The starting design is a 91-residue minibinder modelled against a J domain-containing protein from the Bacteroidota/Chlorobiota group.

Target sequence: MKDYYKILGVKRTATQEEIKKAFYQLAKIYHPDASQGNPRSKEIFYEINEAYQVLGKLETRLKYSIEYQKYLLQNQAGKLNGVSRGGRT

Starting binder sequence: SSESERRIEELIRELEKLGYDVKARLSAEPEGDKSVYRFSIHLRQKNGPLDLKVQRSALSKSEEEAKRVLFSQGVKDLELMVKLIKEDMAQ

Computed backbone of the complex, before any changes:
């Protein structure tokens, strides 16, 4: 499951204004006009747009945050194999 | 005014029953002959990882006008939080 907060480089407690600012800063860098058709920049531009479509509105952000919480809890049960992988700590 | 404030308090209490801490704050910062009013809602799950903030702003000469707008929007934001949390818990 994608971490949209990481893609935009913001904290999970970021305000809507902070999310908007982060998106526009990244969009300036990776906009097609600025990227000269670089395929990697185009992929990044799509990712930051996808992230903003989810995080830029309270309803979609809240739905995503609830689902991401469930995803994290499932992976925390991942103590299954890692109990003694060279010691604890 | 007091209607929106009472509704906000009701919704905060409902979120607390659902297992969340909720902090709502109004602040103002002078800007020329007006002020920038900010209303923030911090929703934090007591026994879980959900932790997010919503903040809305209004530039106005009138605190009463800013409160009317911001508290009305705050009610909508809180109602959405309650709705989505309840829908998730019902699954």
């Amino acid at each position: 499951m994608k971490d949209y907060y990481k893609i935009l480089g913001v904290k999970r407690t970021a305000t809507q204004e902070e999310i908007k600012k982060a998106f526009y800063q990244l969009a300036k860098i990776y906009h097609p006009d600025a990227s000269q058709g670089n395929p990697r920049s185009k992929e990044i531009f799509y990712e930051i747009n996808e992230a903003y479509q989810v995080l830029g509105k309270l309803e979609t952000r809240l739905k995503y945050s609830i689902e991401y919480q469930k995803y994290l809890l499932q992976n925390q049960a991942g103590k299954l194999n890692g109990v003694s992988r060279g010691g604890r700590t | 005014s007091s209607e929106s404030e009472r509704r906000i308090e009701e919704l905060i209490r409902e979120l607390e029953k659902l297992g969340y801490d909720v902090k709502a704050r109004l602040s103002a910062e002078p800007e020329g002959d007006k002020s920038v009013y900010r209303f923030s809602i911090h929703l934090r799950q007591k026994n879980g990882p959900l932790d997010l903030k919503v903040q809305r702003s209004a530039l106005s000469k009138s605190e009463e006008e800013a409160k009317r707008v911001l508290f009305s929007q705050g009610v909508k934001d809180l109602e959405l939080m309650v709705k989505l949390i309840k829908e998730d818990m019902a699954q």

The binder rests its third strand, its second helix and a loop against a mostly helical site. Binder Val54, Asp77 and Leu80 gather around target Leu58, while binder Leu52, Met81 and Leu84 cover target Leu62. In the loop, Pro49 and Leu50 meet target Gln69 and Ile66, respectively, and binder Asp88 forms a salt bridge with target Lys70.

All structures and outcomes here come from computation, and none from experiment. Each mutant is compared with its parent, the best design so far, and mutations always refer to the binder.

Pro49Leu + Leu50Gln + Leu80Arg + Asp88Ser is predicted to destabilize the complex severely. The mutant cannot be placed reliably, so its contacts are unknown. It puts polar side chains where leucines covered target Ile66 and Leu58 and removes the acid that paired with target Lys70, any of which could contribute.

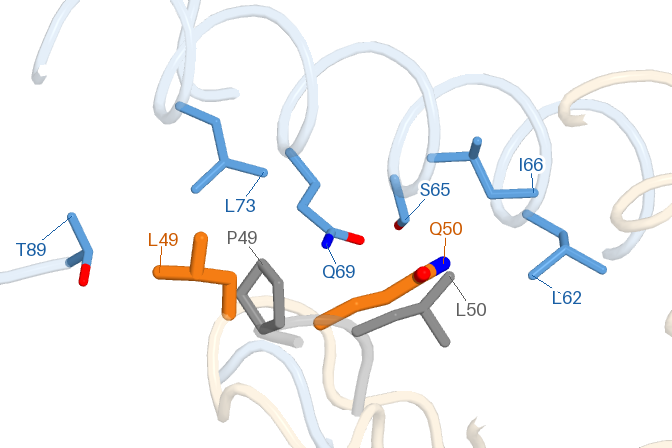
Leu50Gln and Pro49Leu near target Ser65, Ile66, Gln69 and Leu73, with old side chains in gray, new ones in orange and target residues in blue. In every panel, a dashed line is a polar contact in that particular model; only those that persist from model to model count as bonds in the text.

Pro49Tyr ranks higher and becomes the parent. Proline reached only target Gln69. Tyrosine keeps that contact, extends to target Leu72, Leu73 and Gln76, and hydrogen bonds to Gln76. The ring probably suits this patch because it covers leucines while offering a hydroxyl to the polar residue beyond them.

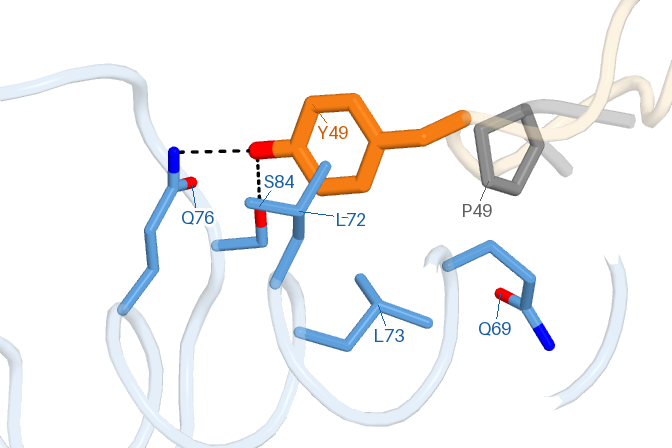
Pro49Tyr beside target Gln69, Leu72, Leu73 and Gln76.

Ile85Phe is expected to reduce affinity. Isoleucine in the second helix only grazed target Ile66, whereas phenylalanine packs against it. The contacts do not explain the decline, a reminder that more hydrophobic contact need not improve a design.

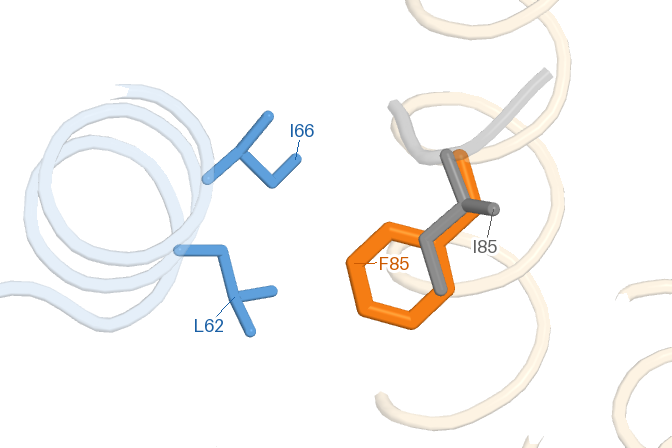
Ile85Phe near target Leu62 and Ile66.

Lys53Glu + Asp77Ser + Leu80Phe + Asp88Thr ranks far lower, with no dependable binding mode. In the parent, Lys53 lies against target Thr13, Asp77 against target Leu58, and Leu80 across target Leu58, Glu59 and Leu62. Threonine also cannot replace the salt bridge to target Lys70. With so much of the interface altered, no single cause can be assigned.

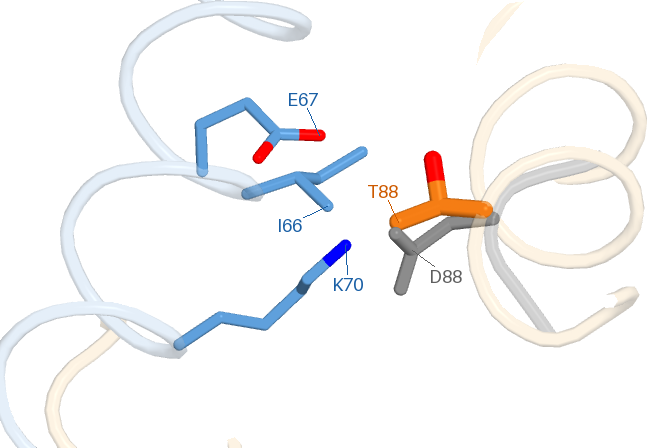
Asp88Thr, laid onto the parent's pose, with target Ile66, Glu67 and Lys70.

His42Leu + Leu50Arg + Val54Leu + Gln55His is predicted to be highly damaging, and its position on the target is uncertain. The original residues touched target Thr13 (His42), Ser65, Ile66 and Gln69 (Leu50), Leu58 (Val54) and Thr15 (Gln55). A charge beside target Ile66 is a plausible liability, though it is not tested separately.

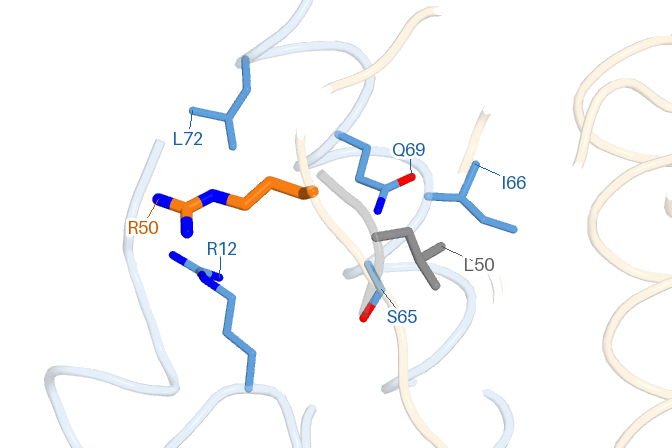
Leu50Arg among target Arg12, Ser65, Ile66, Gln69 and Leu72.

Leu52Asn + Val54Trp is predicted to be tolerated, ranking about level with the parent, which is retained. Asparagine gives up target Leu62, stays against target Arg61, and hydrogen bonds to target Tyr5, Ser65 and the Arg12 backbone. Tryptophan keeps valine's contact with target Leu58 and adds target Gln16, Lys57 and Arg61.

The binder's loop contacts change too: Tyr49 gains target Tyr5 and Arg12 but loses Leu73, and Leu50 leaves target Ile66 and Gln69. The gains and losses appear to cancel.

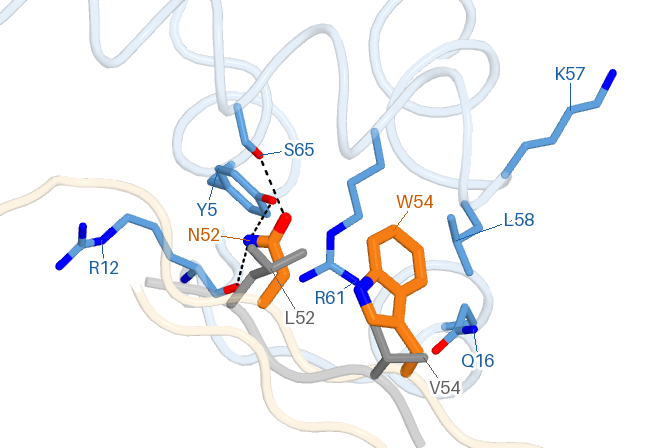
Leu52Asn and Val54Trp with target Tyr5, Arg12, Gln16, Lys57, Leu58, Arg61 and Ser65.

Leu50Gln ranks lower. Leucine spanned target Ser65, Ile66 and Gln69, but glutamine holds only Ser65. A new hydrogen bond from binder Gln45 to target Gln69 does not make up the difference. This suggests that a nonpolar side chain is the better partner for target Ile66.

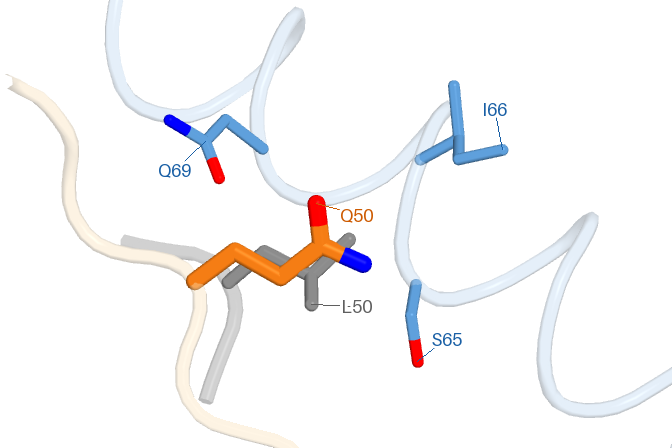
Leu50Gln beside target Ser65, Ile66 and Gln69.

His42Thr + Tyr49His + Leu52Glu + Ile85Leu is predicted to destabilize the complex. Glu52 makes a salt bridge with target Arg61 and a hydrogen bond with target Ser65, and Leu85 settles against target Ile66. However, Thr42 loses target Thr13, and His49 keeps target Gln69 and Leu73 without reaching Leu72 or Gln76. Binder Leu50 and Met81 also come away from target Ile66 and Leu62, respectively. The lost packing may outweigh the new polar bonds.

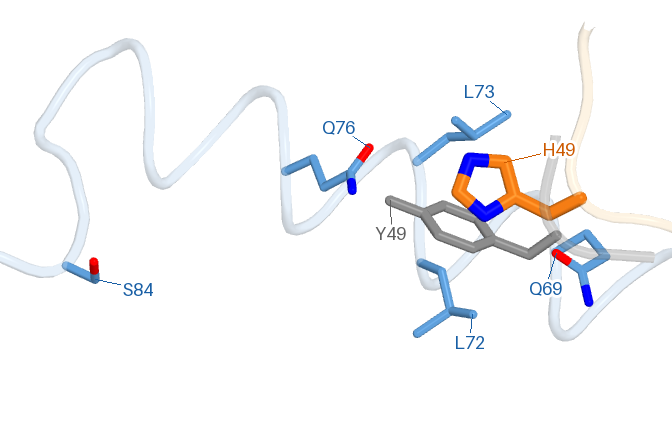
Tyr49His near target Gln69, Leu72, Leu73 and Gln76.

Asp21Asn + Asp51Arg + Lys83Arg + Ile85Phe is expected to enhance affinity, and all four mutations are carried forward. Phe85 now packs against both target Leu62 and Ile66. Arg83 just reaches target Glu59, where lysine made no lasting contact. Position 51 still only brushes target Arg12 and Thr13, and position 21 stays off the interface.

Because Ile85Phe ranked lower by itself, the gain depends on at least one of its companions. A more positive binder near target Glu59 could help, but the contributions cannot be separated.

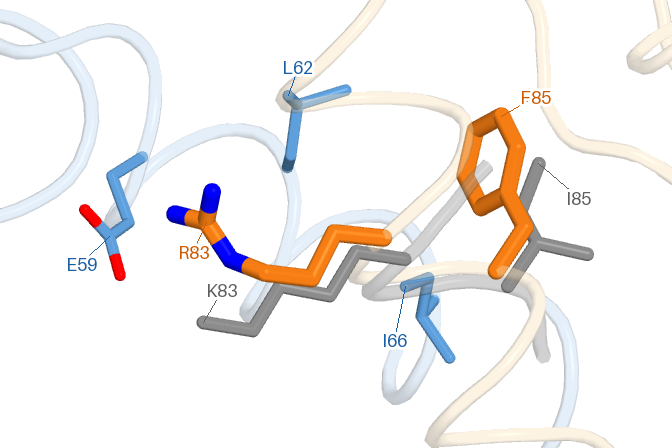
Ile85Phe and Lys83Arg with target Glu59, Leu62 and Ile66.

Met89Ala ranks far below the parent. Neither methionine nor alanine, near the end of the second helix, touches the target consistently, so the contacts leave this large drop unexplained.

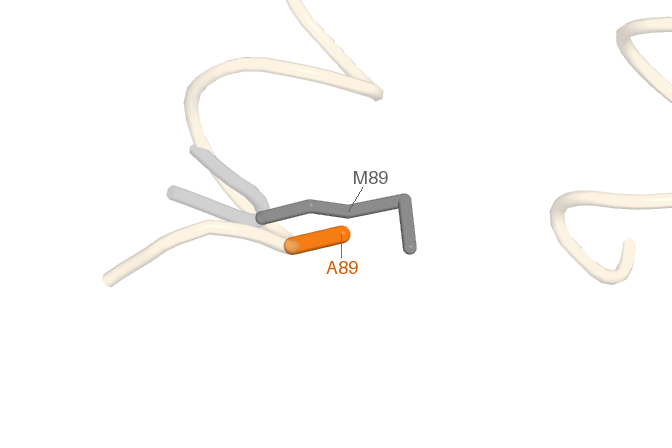
Met89Ala, with no target residue close enough to be drawn.

Ser4Asp + Lys86Arg is predicted to be neutral and is not adopted. These positions, in the first and second helices, make no stable contact with the target before or after, which fits the lack of effect.

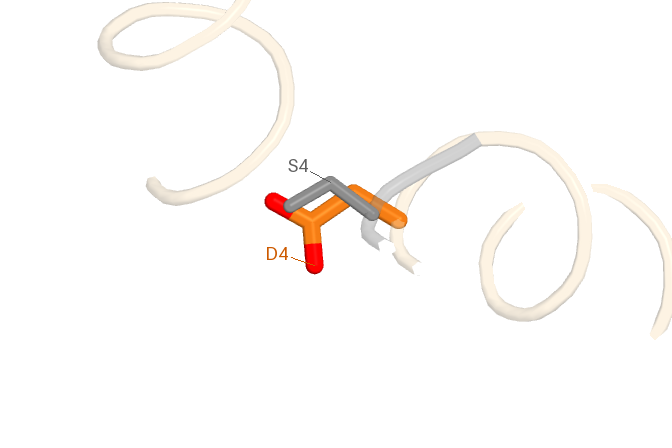
Ser4Asp, with no target residue within drawing range.

For Gln45Lys + Lys53His + Phe85Met + Asp88His, affinity is expected to fall sharply, and no trustworthy pose emerges. In the parent, Gln45 touches target Gln69, Lys53 lies on target Thr13 and Thr15, and Phe85 spans target Leu62 and Ile66. Losing the Asp88 pairing with target Lys70 is one possible cause among several.

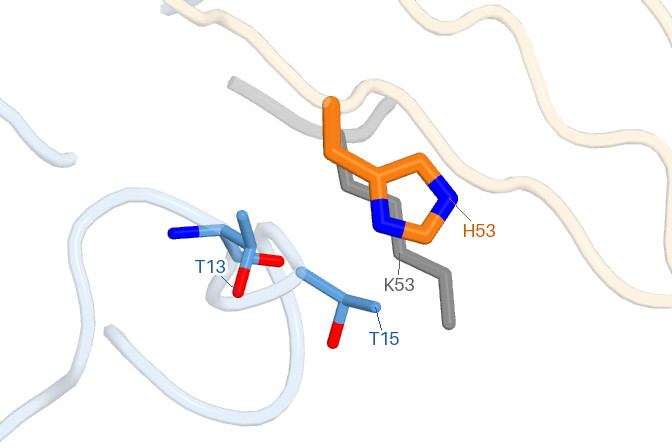
Lys53His beside target Thr13 and Thr15.

Leu52Arg + Leu80Asn + Met81Ile + Asp88Arg is predicted to be strongly destabilizing, and its placement is unresolved. Binder Leu52, Leu80 and Met81 all packed against target Leu62, so much of that residue's nonpolar cover changes at once. In the parent's pose, the new arginines would also sit near target Arg61 and Lys70, where repulsion is likely.

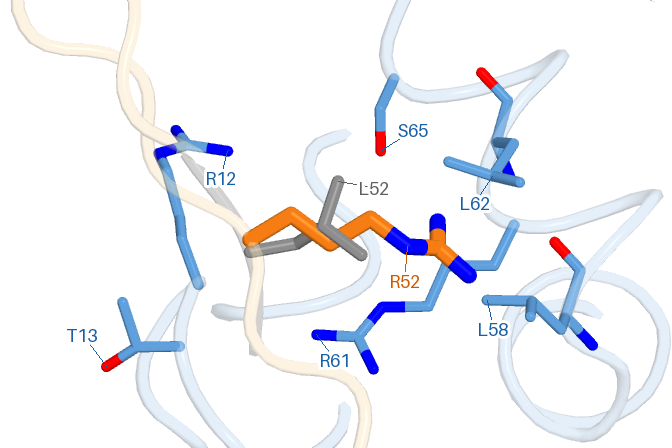
Leu52Arg, laid onto the parent's pose, near target Arg12, Leu58, Arg61, Leu62 and Ser65.

Asp88Gln ranks lower. Aspartate touched target Ile66 and paired with target Lys70, although it also lay near the like-charged target Glu67. Glutamine packs against Ile66 and Lys70 but has no charge for a salt bridge, and binder Leu50 loses target Gln69. The attraction to Lys70 seems worth more than relief from Glu67.

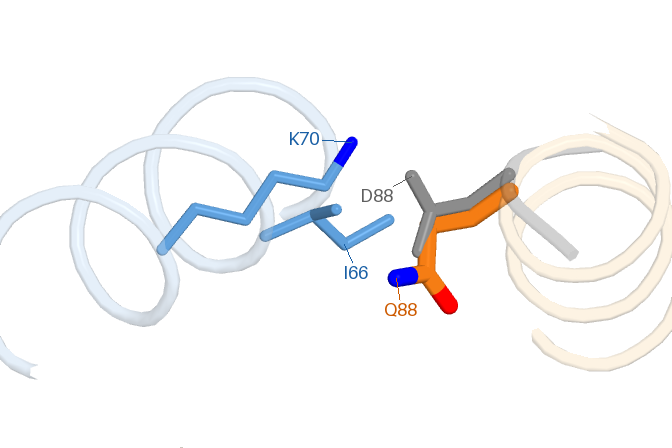
Asp88Gln with target Ile66 and Lys70.

Lys23Arg + Gln55Ala + Asp77Phe + Leu84Phe is predicted to be very damaging, with no convincing arrangement of the complex. Lys23 was off the interface, and Gln55 touched target Thr15. The phenylalanines replace smaller residues that lay against target Leu58 (Asp77) and target Leu62 and Lys63 (Leu84), so crowding along the binder's helix is possible.

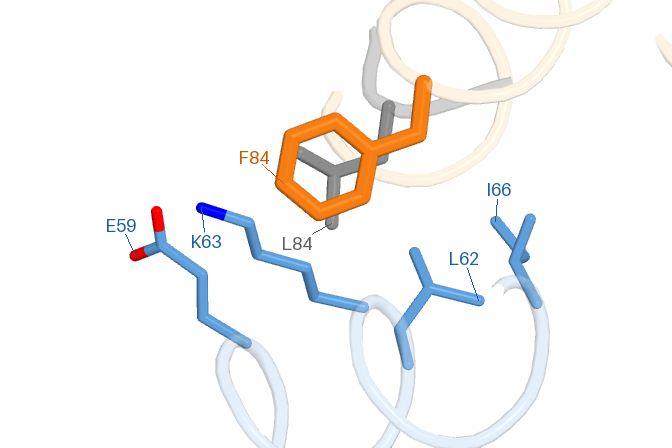
Leu84Phe near target Glu59, Leu62, Lys63 and Ile66.

Leu84Arg is expected to reduce affinity greatly. Arginine retains leucine's contacts with target Leu62 and Lys63 and adds a salt bridge to target Glu59, but it brings positive charge close to Lys63. Farther away, binder Tyr49 loses target Gln69 and Leu72, and binder Leu50 loses Gln69. The longer, charged side chain may disturb how the whole binder sits.

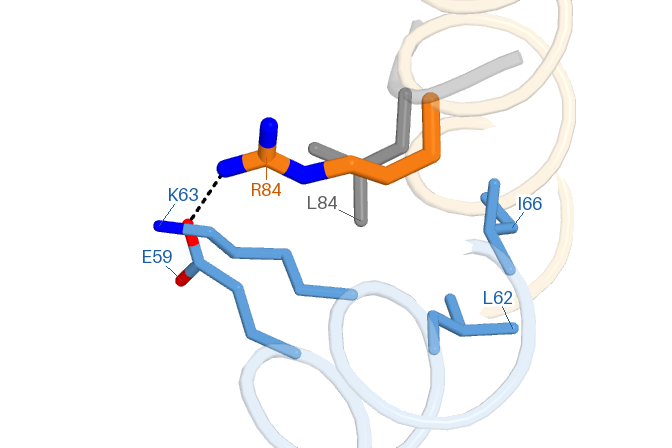
Leu84Arg among target Glu59, Leu62, Lys63 and Ile66.

Gln55Arg ranks much lower. Glutamine on the third strand rested against target Thr15. The mutant docks differently, with Arg55 making a backbone hydrogen bond to target Lys70, in another part of the site. That bond reflects a relocated binder, and why the binder moves is unclear.

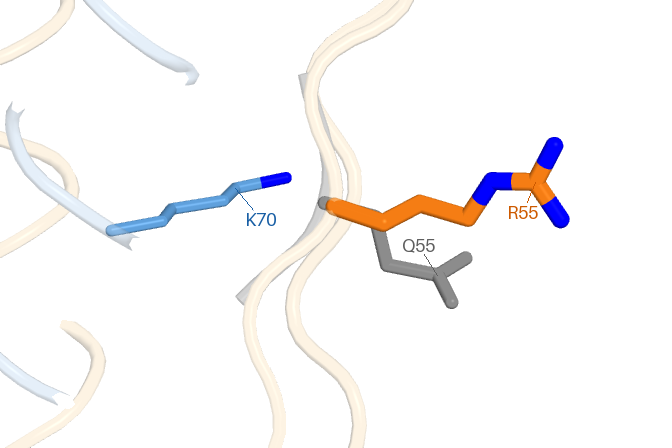
Gln55Arg near target Lys70, with the old binder laid onto the new pose.

Arg56Tyr + Met89Ala is predicted to be advantageous and becomes the parent. Arg56 on the third strand grazed target Leu58, while neither Tyr56 nor Ala89 makes steady contact. Binder Leu52 gains target Leu58, and binder Gln55 lets go of target Thr15.

Met89Ala alone ranked far lower on the same parent, so Tyr56 makes the difference when Ala89 is present. It may act indirectly by adjusting the strand, though the contacts do not establish this.

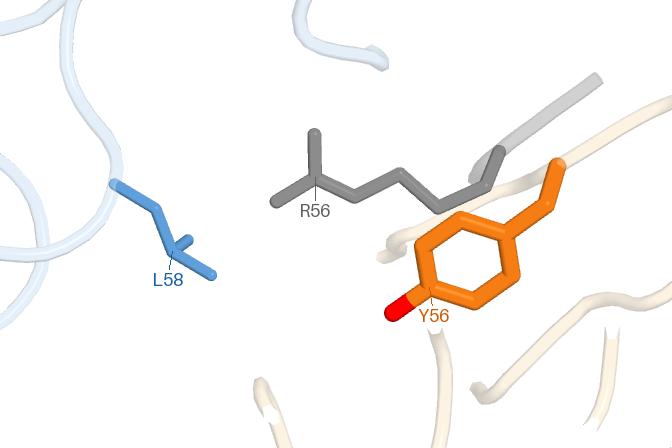
Arg56Tyr near target Leu58.

Leu84Phe is predicted to destabilize the complex markedly. The ring keeps leucine's contacts with target Leu62 and Lys63 and adds target Glu59 and Ile66. Binder Gln45 gains a hydrogen bond to target Gln69 and Asp88 draws away from target Glu67, but binder Tyr49 loses Gln69. As with arginine here, a larger side chain coincides with lost loop contact, suggesting that leucine's size matters.

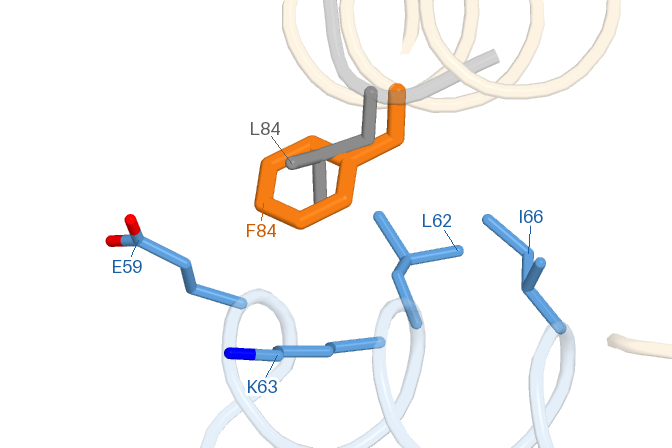
Leu84Phe against target Glu59, Leu62, Lys63 and Ile66.

The best design overall carries Asp21Asn + Pro49Tyr + Asp51Arg + Arg56Tyr + Lys83Arg + Ile85Phe + Met89Ala. It ranks far above the start and has a confidently predicted interface, in which binder Arg83 forms a salt bridge with target Glu59.

Final binder sequence: SSESERRIEELIRELEKLGYNVKARLSAEPEGDKSVYRFSIHLRQKNGYLRLKVQYSALSKSEEEAKRVLFSQGVKDLELMVRLFKEDAAQ

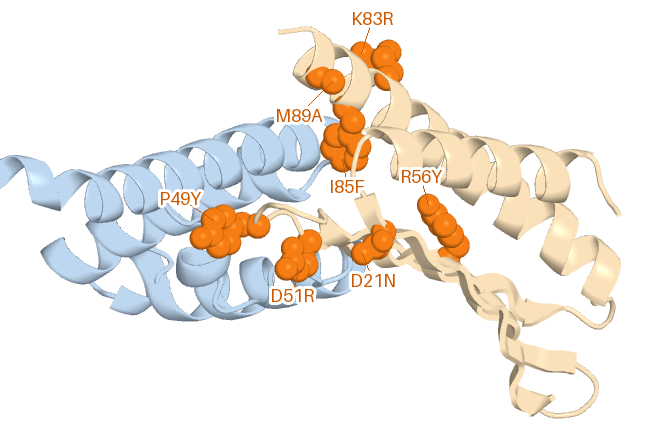
The final complex, with the target in pale blue, the binder in pale orange and side chains that differ from the start as orange spheres.

The predictions favor a binder that covers the target's Leu58, Leu62 and Ile66 with well-fitted, mostly nonpolar side chains. Binder Leu50, Leu52, Val54, Leu80, Met81, Leu84 and Phe85 provide that cover. Single mutations support leucine at 50 and 84, whereas Phe85 is favored only in combination, and positions 52 and 54 tolerate a joint change to asparagine and tryptophan.

Around this core, the predictions favor tyrosine at binder position 49, to cover target Leu72 and Leu73 and hydrogen bond to Gln76, and aspartate at 88, to pair with target Lys70. Arginine at 83 complements target Glu59, although its own contribution is untested.

They disfavor glutamine at binder positions 50 and 88, arginine at 55, arginine or phenylalanine at 84, and replacing several contact residues together. Ala89 is favored only alongside Tyr56, so even positions away from the interface need to be judged in the context of the whole binder.